Tuning a minibinder against a DUF711 family protein

The starting design was an 82-residue minibinder that laid three strands and a helix against its target, a DUF711 family protein from Chloroflexota. The structures and the changes in binding described here all came from computation, and none was measured.

Target sequence: MAPFPAIAQSIGTALEKLIGAEFGARGTLFAAGFVTDCINRAHFPRIGFSGLMLPVLEDATLAARSAYSLDSLLLYSTVCGTGLDTIPLPGDITVDALAAILLDLATLAVKLNKPLTARLIPLPGFQAGEITRFNFPYFANARVLDVNANALKIFETDTQVEFKNDSRT

Starting design: DEEDEEVPIVFVTVTFDKERNVFIIRKEVIRVKRRDLKEFLREMRRLFRKLYGGGFRGWDRYFDFLEQNPDYKKINFFLFEN

The two are predicted to dock like this:
């Protein structure tokens, strides 16, 4: 994991200063891409995943904002270094919904030829829209995200889905 | 008895098989008695450190979170391999 030399307090705050608006507003995707490029040009050789990380529960500004959705974060992962990072999810999320989120991220990874990962945090006792109440020094409290993702209930153990990663037309 | 309560541990893994051009989705559930959960999580932390070489620090923090919140009724692990 590459360190961010400019991340003294909050990457979310740095992005907001760059765009002059809250994280999640128009311009956030550009800002994430711009900062990622700056980090890549300034940094030492890559070890594992490199570039900008957007850890929702581990950044106070990201945790405090609500102008983004899970879809926004998937979009930002196309220009950042890690994918979905410390994402607060409802505790009653189904296994199929979790698999659907991972499949969306995997699709991006394959199409972009980019290593991505996911840290999803289902939170027992919390529903979408509720604010967490962590007693844990590394997590800031955030609004649990709406997954909006029960479309893939047909998945079973060892499900295989054909996906041709050919040139687009 | 709470110590005999089984906690479901859910594993969701997505991999892409480049030779066959298929996504492989695996969903596995194992059940661990609550009295064994602390040792199970310790072993899982060792496994994840071996698999990721300590390079993805978010897993260590997730294990720390789980240890601080031992009353979970279900634990989920999510693995993506590219």
């Amino acid at each position: 994991m590459a360190p961010f030399p400019a991340i003294a307090q909050s990457i979310g705050t740095a992005l907001e200063k760059l765009i002059g608006a809250e994280f999640g507003a128009r311009g956030t995707l550009f800002a994430a891409g711009f900062v990622t490029d700056c980090i890549n040009r300034a940094h030492f050789p890559r070890i594992g995943f490199s570039g900008l990380m957007l850890p929702v529960l581990e950044d106070a500004t990201l945790a405090a904002r609500s102008a983004y959705s899970l879809d926004s974060l998937l979009l930002y992962s196309t220009v950042c270094g890690t994918g979905l990072d410390t994402i607060p999810l409802p505790g009653d999320i189904t296994v199929d919904a979790l698999a659907a989120i991972l499949l969306d991220l995997a699709t991006l990874a394959v199409k972009l030829n980019k290593p991505l990962t996911a840290r999803l945090i289902p939170l027992p006792g919390f529903q979408a829209g509720e604010i967490t109440r962590f007693n844990f020094p590394y997590f800031a409290n955030a609004r649990v995200l709406d997954v909006n993702a029960n479309a893939l209930k047909i998945f079973e153990t060892d499900t295989q889905v054909e996906f041709k990663n050919d040139s687009r037309t | 008895d709470e110590e005999d309560e089984e906690v479901p541990i859910v594993f969701v893994t997505v991999t892409f098989d480049k030779e066959r051009n298929v996504f492989i989705i695996r969903k596995e559930v194992i059940r661990v008695k609550r009295r064994d959960l602390k040792e199970f999580l310790r072993e899982m932390r060792r496994l994840f450190r071996k698999l990721y070489g300590g390079g993805f620090r978010g897993w260590d923090r997730y294990f720390d979170f789980l240890e601080q919140n031992p009353d979970y009724k279900k634990i989920n692990f999510f693995l993506f391999e590219n």

The binder's first and third strands covered a hydrophobic helical face of the target, including Ala99, Leu102 and Ala106. Its second strand paired with the target's strand around Val161 and Phe163, while its second helix met an aromatic patch formed by the target's Phe134, Phe136, Tyr138 and Phe139. Each trial made one change to the running best.

In trial 1, the p.Phe80Tyr change greatly increased the binder's predicted affinity for the target. On the third strand, phenylalanine had rested against the target's Ala106, Ala109 and Leu116. Tyrosine kept Ala109, reached Val110 and Lys114, and hydrogen-bonded to Asn113 and, backbone to backbone, to Leu116. A ring with a polar tip plausibly suited this end of the target's helix, although contacts moved elsewhere too. The change was carried forward.

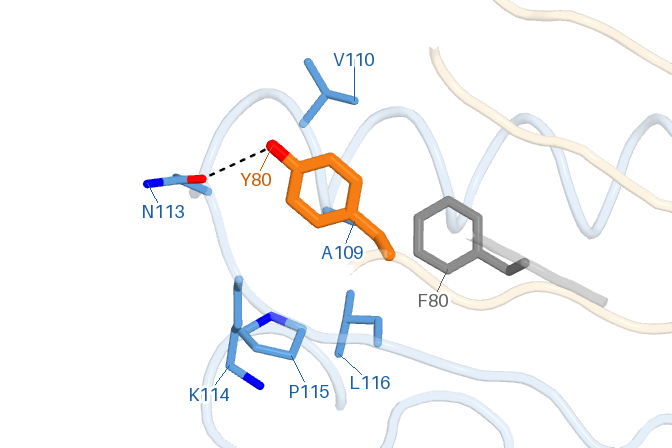
The p.Phe80Tyr change near the target's Ala109, Asn113 and Leu116, with the old binder laid onto the new pose, the old side chain gray, the new one orange and target residues blue. Throughout, dashed lines are the polar contacts of just the one model drawn; the description keeps to bonds found in a majority of the models.

Trial 2, p.Arg20Val, was a predicted regression from the running best. Arginine, in the loop before the binder's second strand, had hydrogen-bonded to the target's Gln160, whereas valine made no lasting contact. The change could have mattered through that bond or through the loop's shape, and this trial alone could not separate the two.

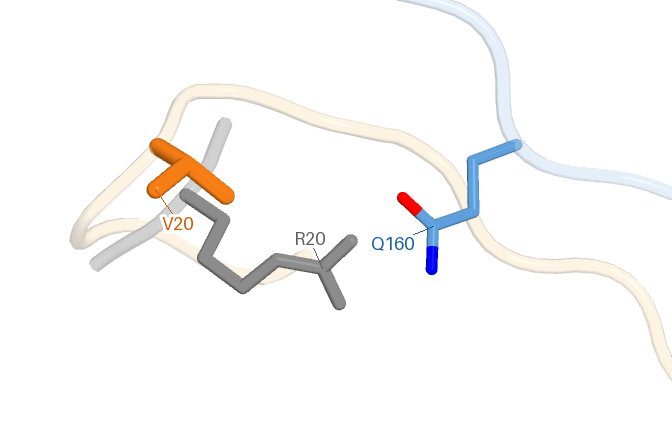
The p.Arg20Val change beside the target's Gln160.

With p.Asn76Ala applied in trial 3, binding was expected to stay flat. This third-strand asparagine had touched the target's Leu120 and hydrogen-bonded to its backbone. Alanine gave up the bond but lay against both Leu120 and Leu98, so a little nonpolar contact may have compensated.

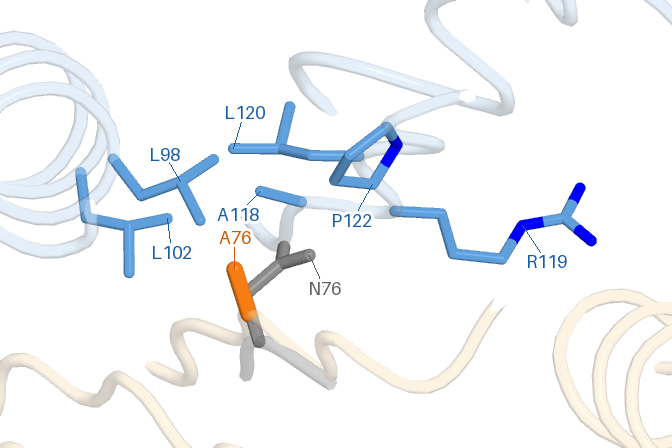
The p.Asn76Ala change near the target's Leu98 and Leu120.

In trial 4, p.Arg20Ala left predicted affinity essentially unaltered. Like valine, alanine lost the hydrogen bond to the target's Gln160 and found no stable replacement. That bond therefore looked dispensable, and valine's cost more likely came from its branched side chain, which restricts the backbone shapes a loop can adopt.

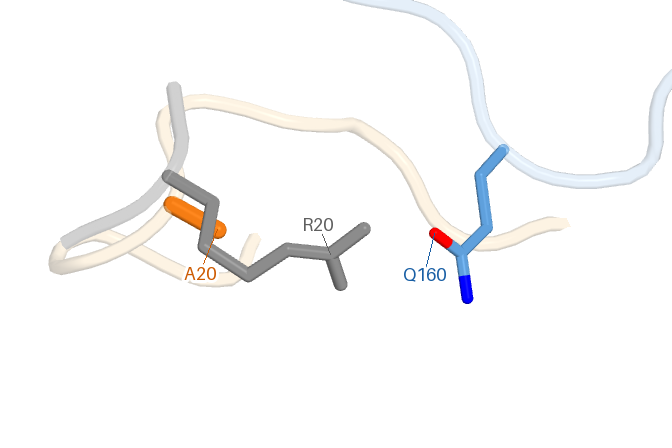
The p.Arg20Ala change beside the target's Gln160.

Trial 5, p.Phe65Ile, fell far behind the running best in predicted binding. From the binder's second helix, phenylalanine had nestled among the target's Ile121, Phe134, Phe136 and Phe139. Isoleucine lost Phe136, and the binder's Tyr72 and Lys74 also shed contacts. A broad ring may have steadied this part of the interface in that pose.

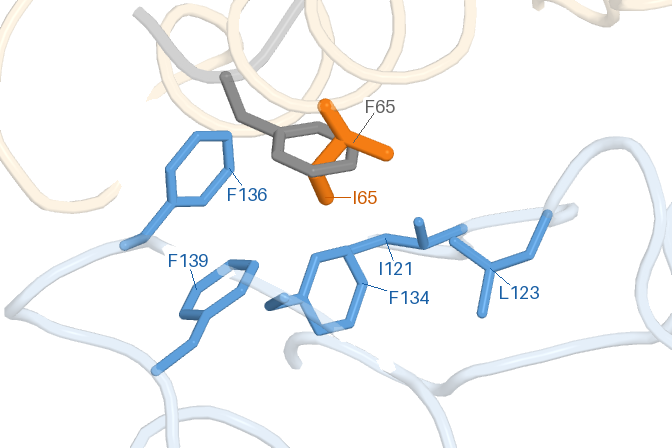
The p.Phe65Ile change among the target's Ile121, Phe134, Phe136 and Phe139.

When trial 6 applied p.Lys74Arg, predicted binding went down. In the loop before the binder's third strand, lysine had hydrogen-bonded to the backbone of the target's Gly91 and Ile93 and lain along Leu98 and Pro122. Arginine kept only the Ile93 bond. The charge was unchanged, so its bulkier tip may have fitted poorly.

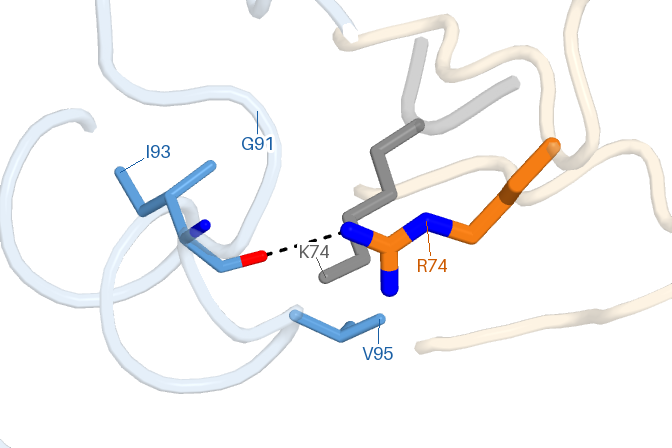
The p.Lys74Arg change near the target's Gly91, Ile93 and Val95, with the old binder laid onto the new pose.

In trial 7, p.Asn21Leu raised predicted affinity by a wide margin. At the start of the binder's second strand, asparagine had paired backbone to backbone with the target's Phe163. Leucine only grazed Lys164 and Asn165, but the whole pose shifted. The binder's Phe23 took over the pairing with Phe163, so the strand had slid by two residues. The binder's Arg20 now formed a salt bridge with the target's Glu162, and its Pro8 reached Val95. The gain probably came from this new alignment, since leucine itself touched so little. The change joined p.Phe80Tyr in the running best.

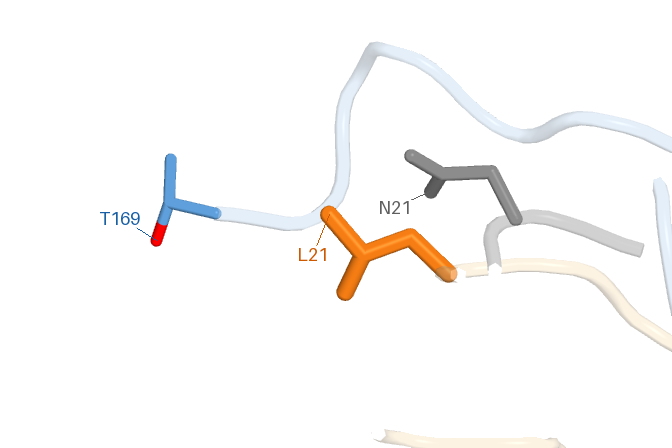
The p.Asn21Leu change with the target's Thr169, the old binder laid onto the new pose.

Trial 8, p.Tyr72Lys, was a large predicted regression. The binder's loop tyrosine had rested on the target's Pro122 and hydrogen-bonded to its backbone. With lysine, the complex could not be placed reliably, so there were no new contacts to interpret. Aromatic rings stack well on proline, and a flexible, charged chain was presumably a poor substitute.

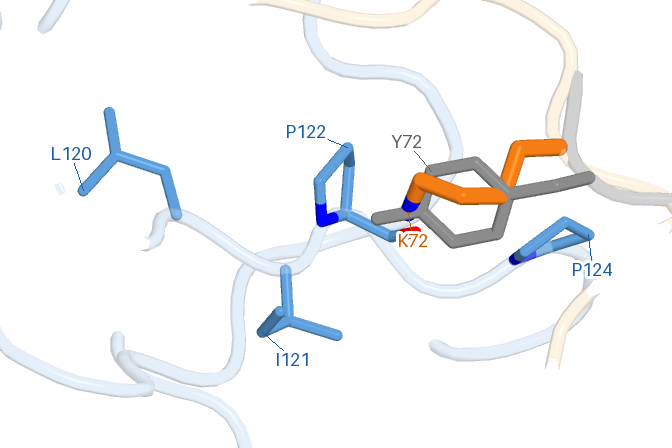
The p.Tyr72Lys change near the target's Ile121, Pro122 and Pro124, with the variant laid onto the earlier design's pose.

With p.Lys27Asn in trial 9, modelled binding held level. This second-strand lysine had formed a salt bridge with the target's Asp96, touched Ala99 and Phe155, and paired with the backbone of Thr159. Asparagine kept all but the salt bridge and added hydrogen bonds to the backbone of Phe155, Glu156 and Asp158. Positive charge seemed optional here.

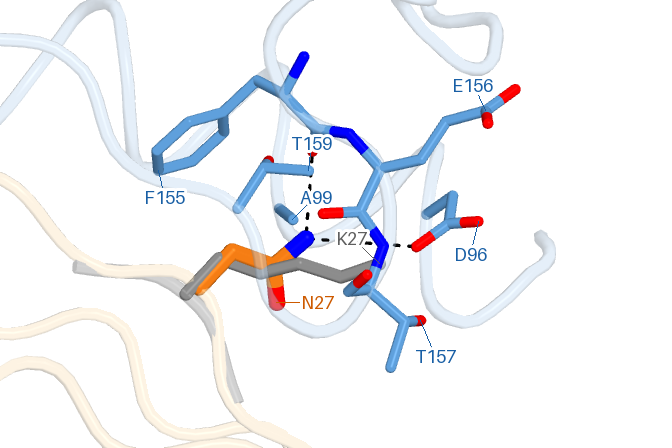
The p.Lys27Asn change near the target's Asp96, Phe155, Glu156 and Thr159.

In trial 10, p.Lys74Ser made no appreciable difference to predicted affinity. Serine retained the hydrogen bond to the backbone of the target's Ile93, but lost lysine's bond to Gly91 and its packing against Ile93, Val95, Leu98 and Pro122. Arginine had kept the same bond and fared worse, which suggested that bulk was its problem, although it had been tried before the pose shifted.

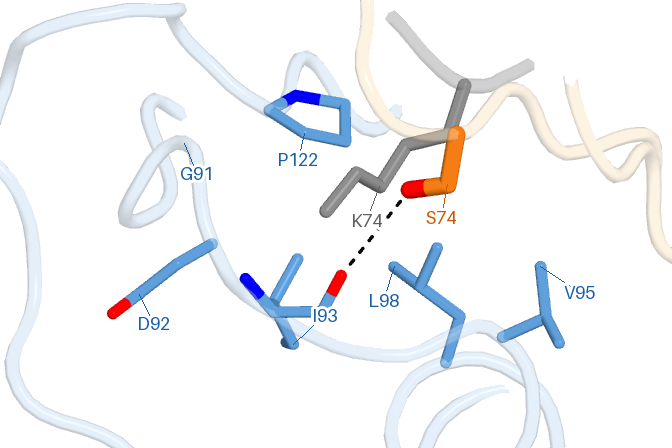
The p.Lys74Ser change near the target's Gly91, Ile93, Leu98 and Pro122.

Trial 11, p.Phe78Leu, was predicted to match the running best. This third-strand ring had spanned the target's Leu102, Leu105, Ala106 and Leu116 through Ala118. Leucine reached just Leu105 and Ala118, while the binder's Tyr80 picked up Leu116. A smaller hydrophobic residue apparently sufficed, perhaps with its neighbour's help.

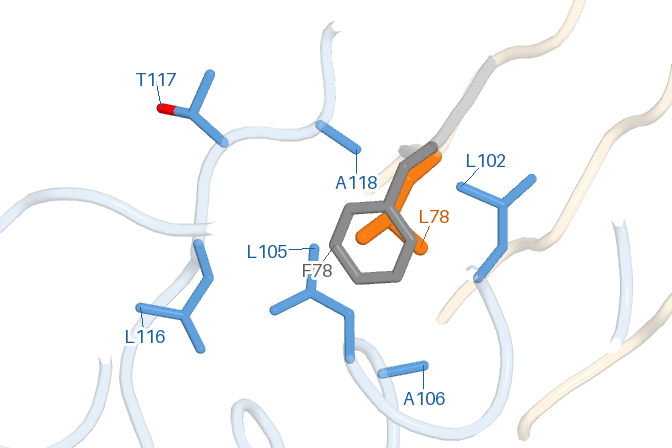
The p.Phe78Leu change among the target's Leu102, Leu105, Leu116 and Ala118.

When trial 12 applied p.Gly55Leu, expected binding stayed flat. The binder's loop glycine had only brushed the target's Gly48, and leucine did no more than brush Ile47. At this fringe of the interface, the added hydrophobic surface seemed to have little to bury itself against.

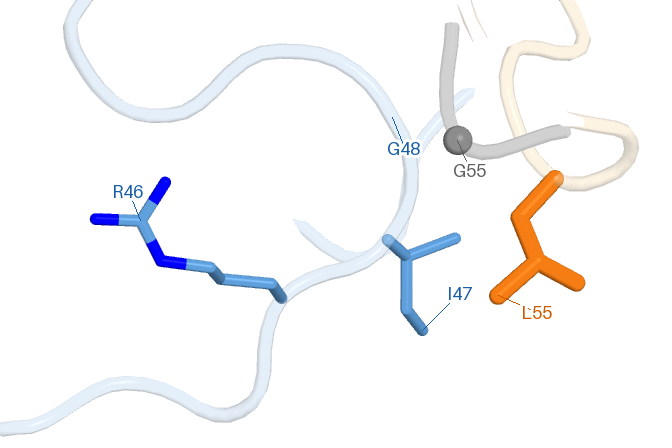
The p.Gly55Leu change near the target's Ile47 and Gly48.

In trial 13, p.Lys27Glu sharply decreased predicted affinity. Glutamate lost lysine's contacts with the target's Asp96, Ala99, Phe155 and Thr159, and touched only Val95. The pose shifted, breaking the salt bridge between the binder's Arg20 and the target's Glu162. Since neutral asparagine had been tolerated, repulsion from Asp96 was a likelier cause than simply losing the positive charge.

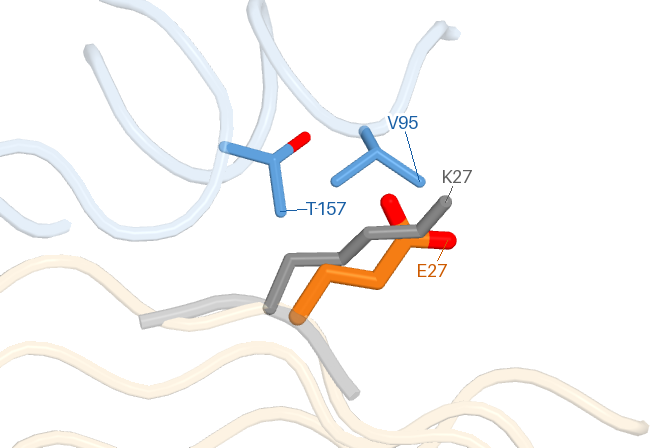
The p.Lys27Glu change near the target's Val95 and Thr157, with the old binder laid onto the new pose.

Trial 14, p.Leu21Lys, was a steep predicted step back from the running best. Where leucine had skimmed the target's Lys164 and Asn165, lysine lay against Lys164 and paired with the backbone of Phe163, as the original asparagine had. The pose moved, and the binder's Arg20 and Pro8 lost their partners. Both polar residues thus appeared to favor the earlier strand alignment, though the contacts did not reveal why.

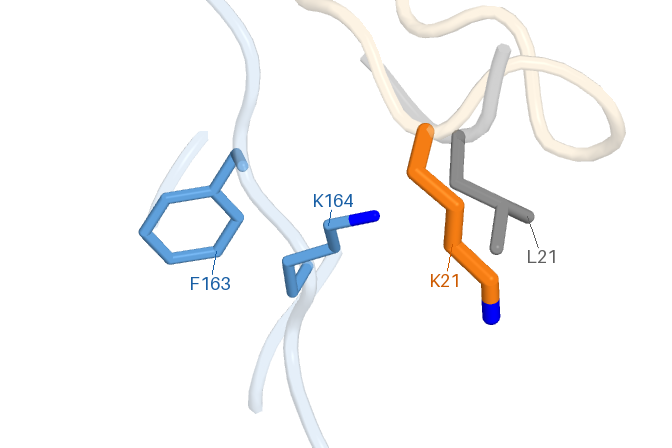
The p.Leu21Lys change near the target's Phe163 and Lys164, with the old binder laid onto the new pose.

With p.Gly58Asp in trial 15, computed binding stayed about the same. In the binder's second helix, glycine had hydrogen-bonded through its backbone to the target's Arg119. Aspartate preserved that bond but brought a negative charge close to the target's Glu58. The nearby Arg119 may have softened the repulsion.

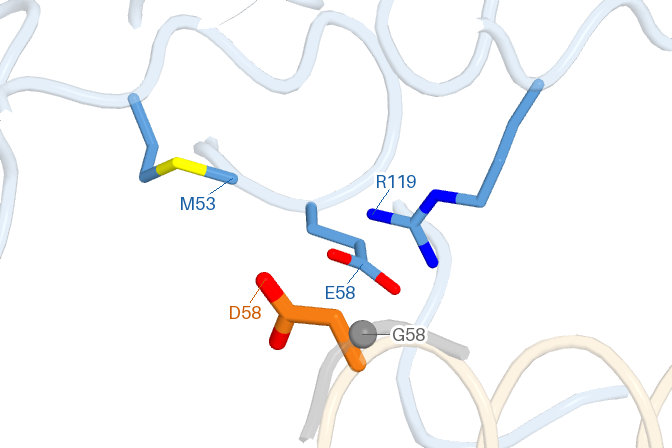
The p.Gly58Asp change near the target's Glu58 and Arg119.

In trial 16, the reversion p.Tyr80Phe did not noticeably alter predicted affinity. Both rings lay against the target's Ala109, Lys114 and Pro115. In the shifted pose, tyrosine was no longer hydrogen-bonding to Asn113, so removing its hydroxyl probably cost little. Its large early advantage seemed to belong to the earlier pose.

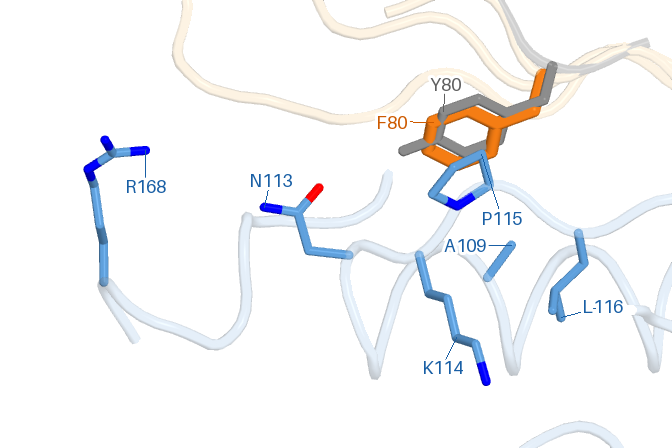
The p.Tyr80Phe change near the target's Ala109, Lys114 and Pro115.

Trial 17, p.Phe65Ile again, came out level with the running best in predicted binding. This time isoleucine kept the target's Phe134, Phe136 and Phe139 and lost only Ile121. Holding on to Phe136 may explain the contrast with trial 5, and the pair showed how much one change could depend on the surrounding design.

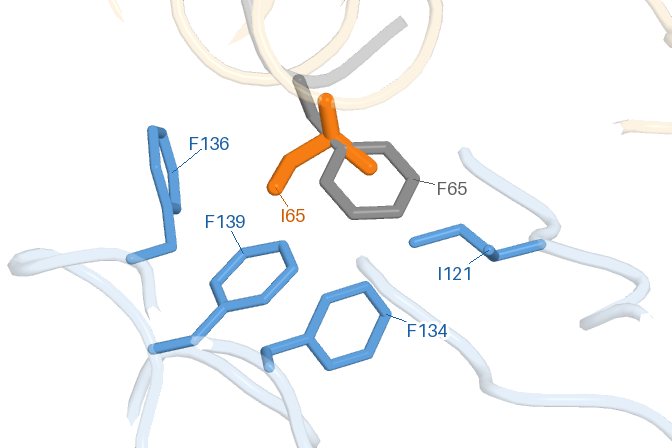
The p.Phe65Ile change among the target's Ile121, Phe134, Phe136 and Phe139.

When trial 18 applied p.Lys27Leu, predicted binding remained flat. Leucine gave up the salt bridge to the target's Asp96, kept Ala99, Phe155 and the backbone pairing with Thr159, and added Leu103. Lysine, asparagine and leucine had all preserved that pairing, and only glutamate, the costly one, had broken it.

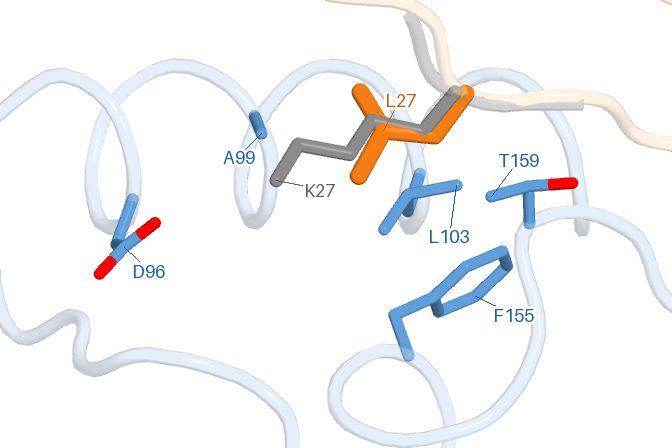
The p.Lys27Leu change near the target's Asp96, Ala99, Leu103 and Phe155.

The best design overall was therefore the one from trial 7, p.Asn21Leu + p.Phe80Tyr. Its modelled interface was confident, and it was predicted to bind far better than the starting design.

Final design: DEEDEEVPIVFVTVTFDKERLVFIIRKEVIRVKRRDLKEFLREMRRLFRKLYGGGFRGWDRYFDFLEQNPDYKKINFFLYEN

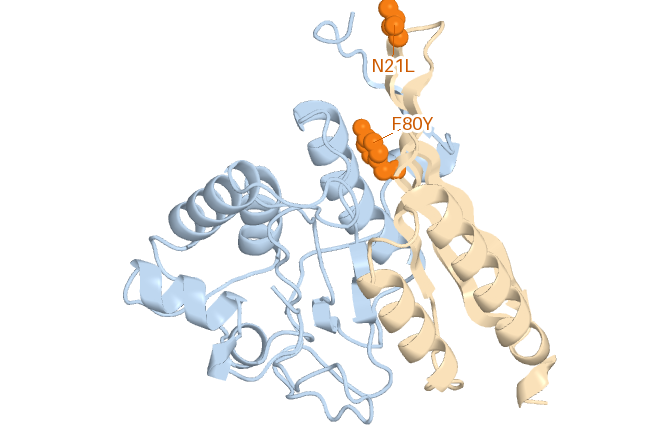
The whole final complex, with the target pale blue, the binder pale orange and the side chains of p.Asn21Leu + p.Phe80Tyr as orange spheres.

The predictions favored a binder that paired a strand with the target's edge in a particular alignment, with binder residues Phe23, Ile25 and Lys27 opposite the target's Phe163, Val161 and Thr159. Leucine at binder position 21 went with that alignment, and position 27 accepted a positive, neutral polar or hydrophobic side chain. Nonpolar binder residues at 10, 12, 14 and 78 covered the target's helical face, with either phenylalanine or leucine serving at 78.

Beyond the strand pairing, the predictions favored tyrosine at binder position 72 against the target's Pro122, and a hydrophobic residue at 65 in the aromatic patch. Phenylalanine at 65 and tyrosine at 80 were the safer choices, since each worked in both poses. Binder positions 55, 58 and 76 tolerated the changes tried, and 74 managed with lysine or serine. The things to avoid were asparagine or lysine at 21, lysine at 72, valine at 20, arginine at 74, and a negative charge at 27 beside the target's Asp96.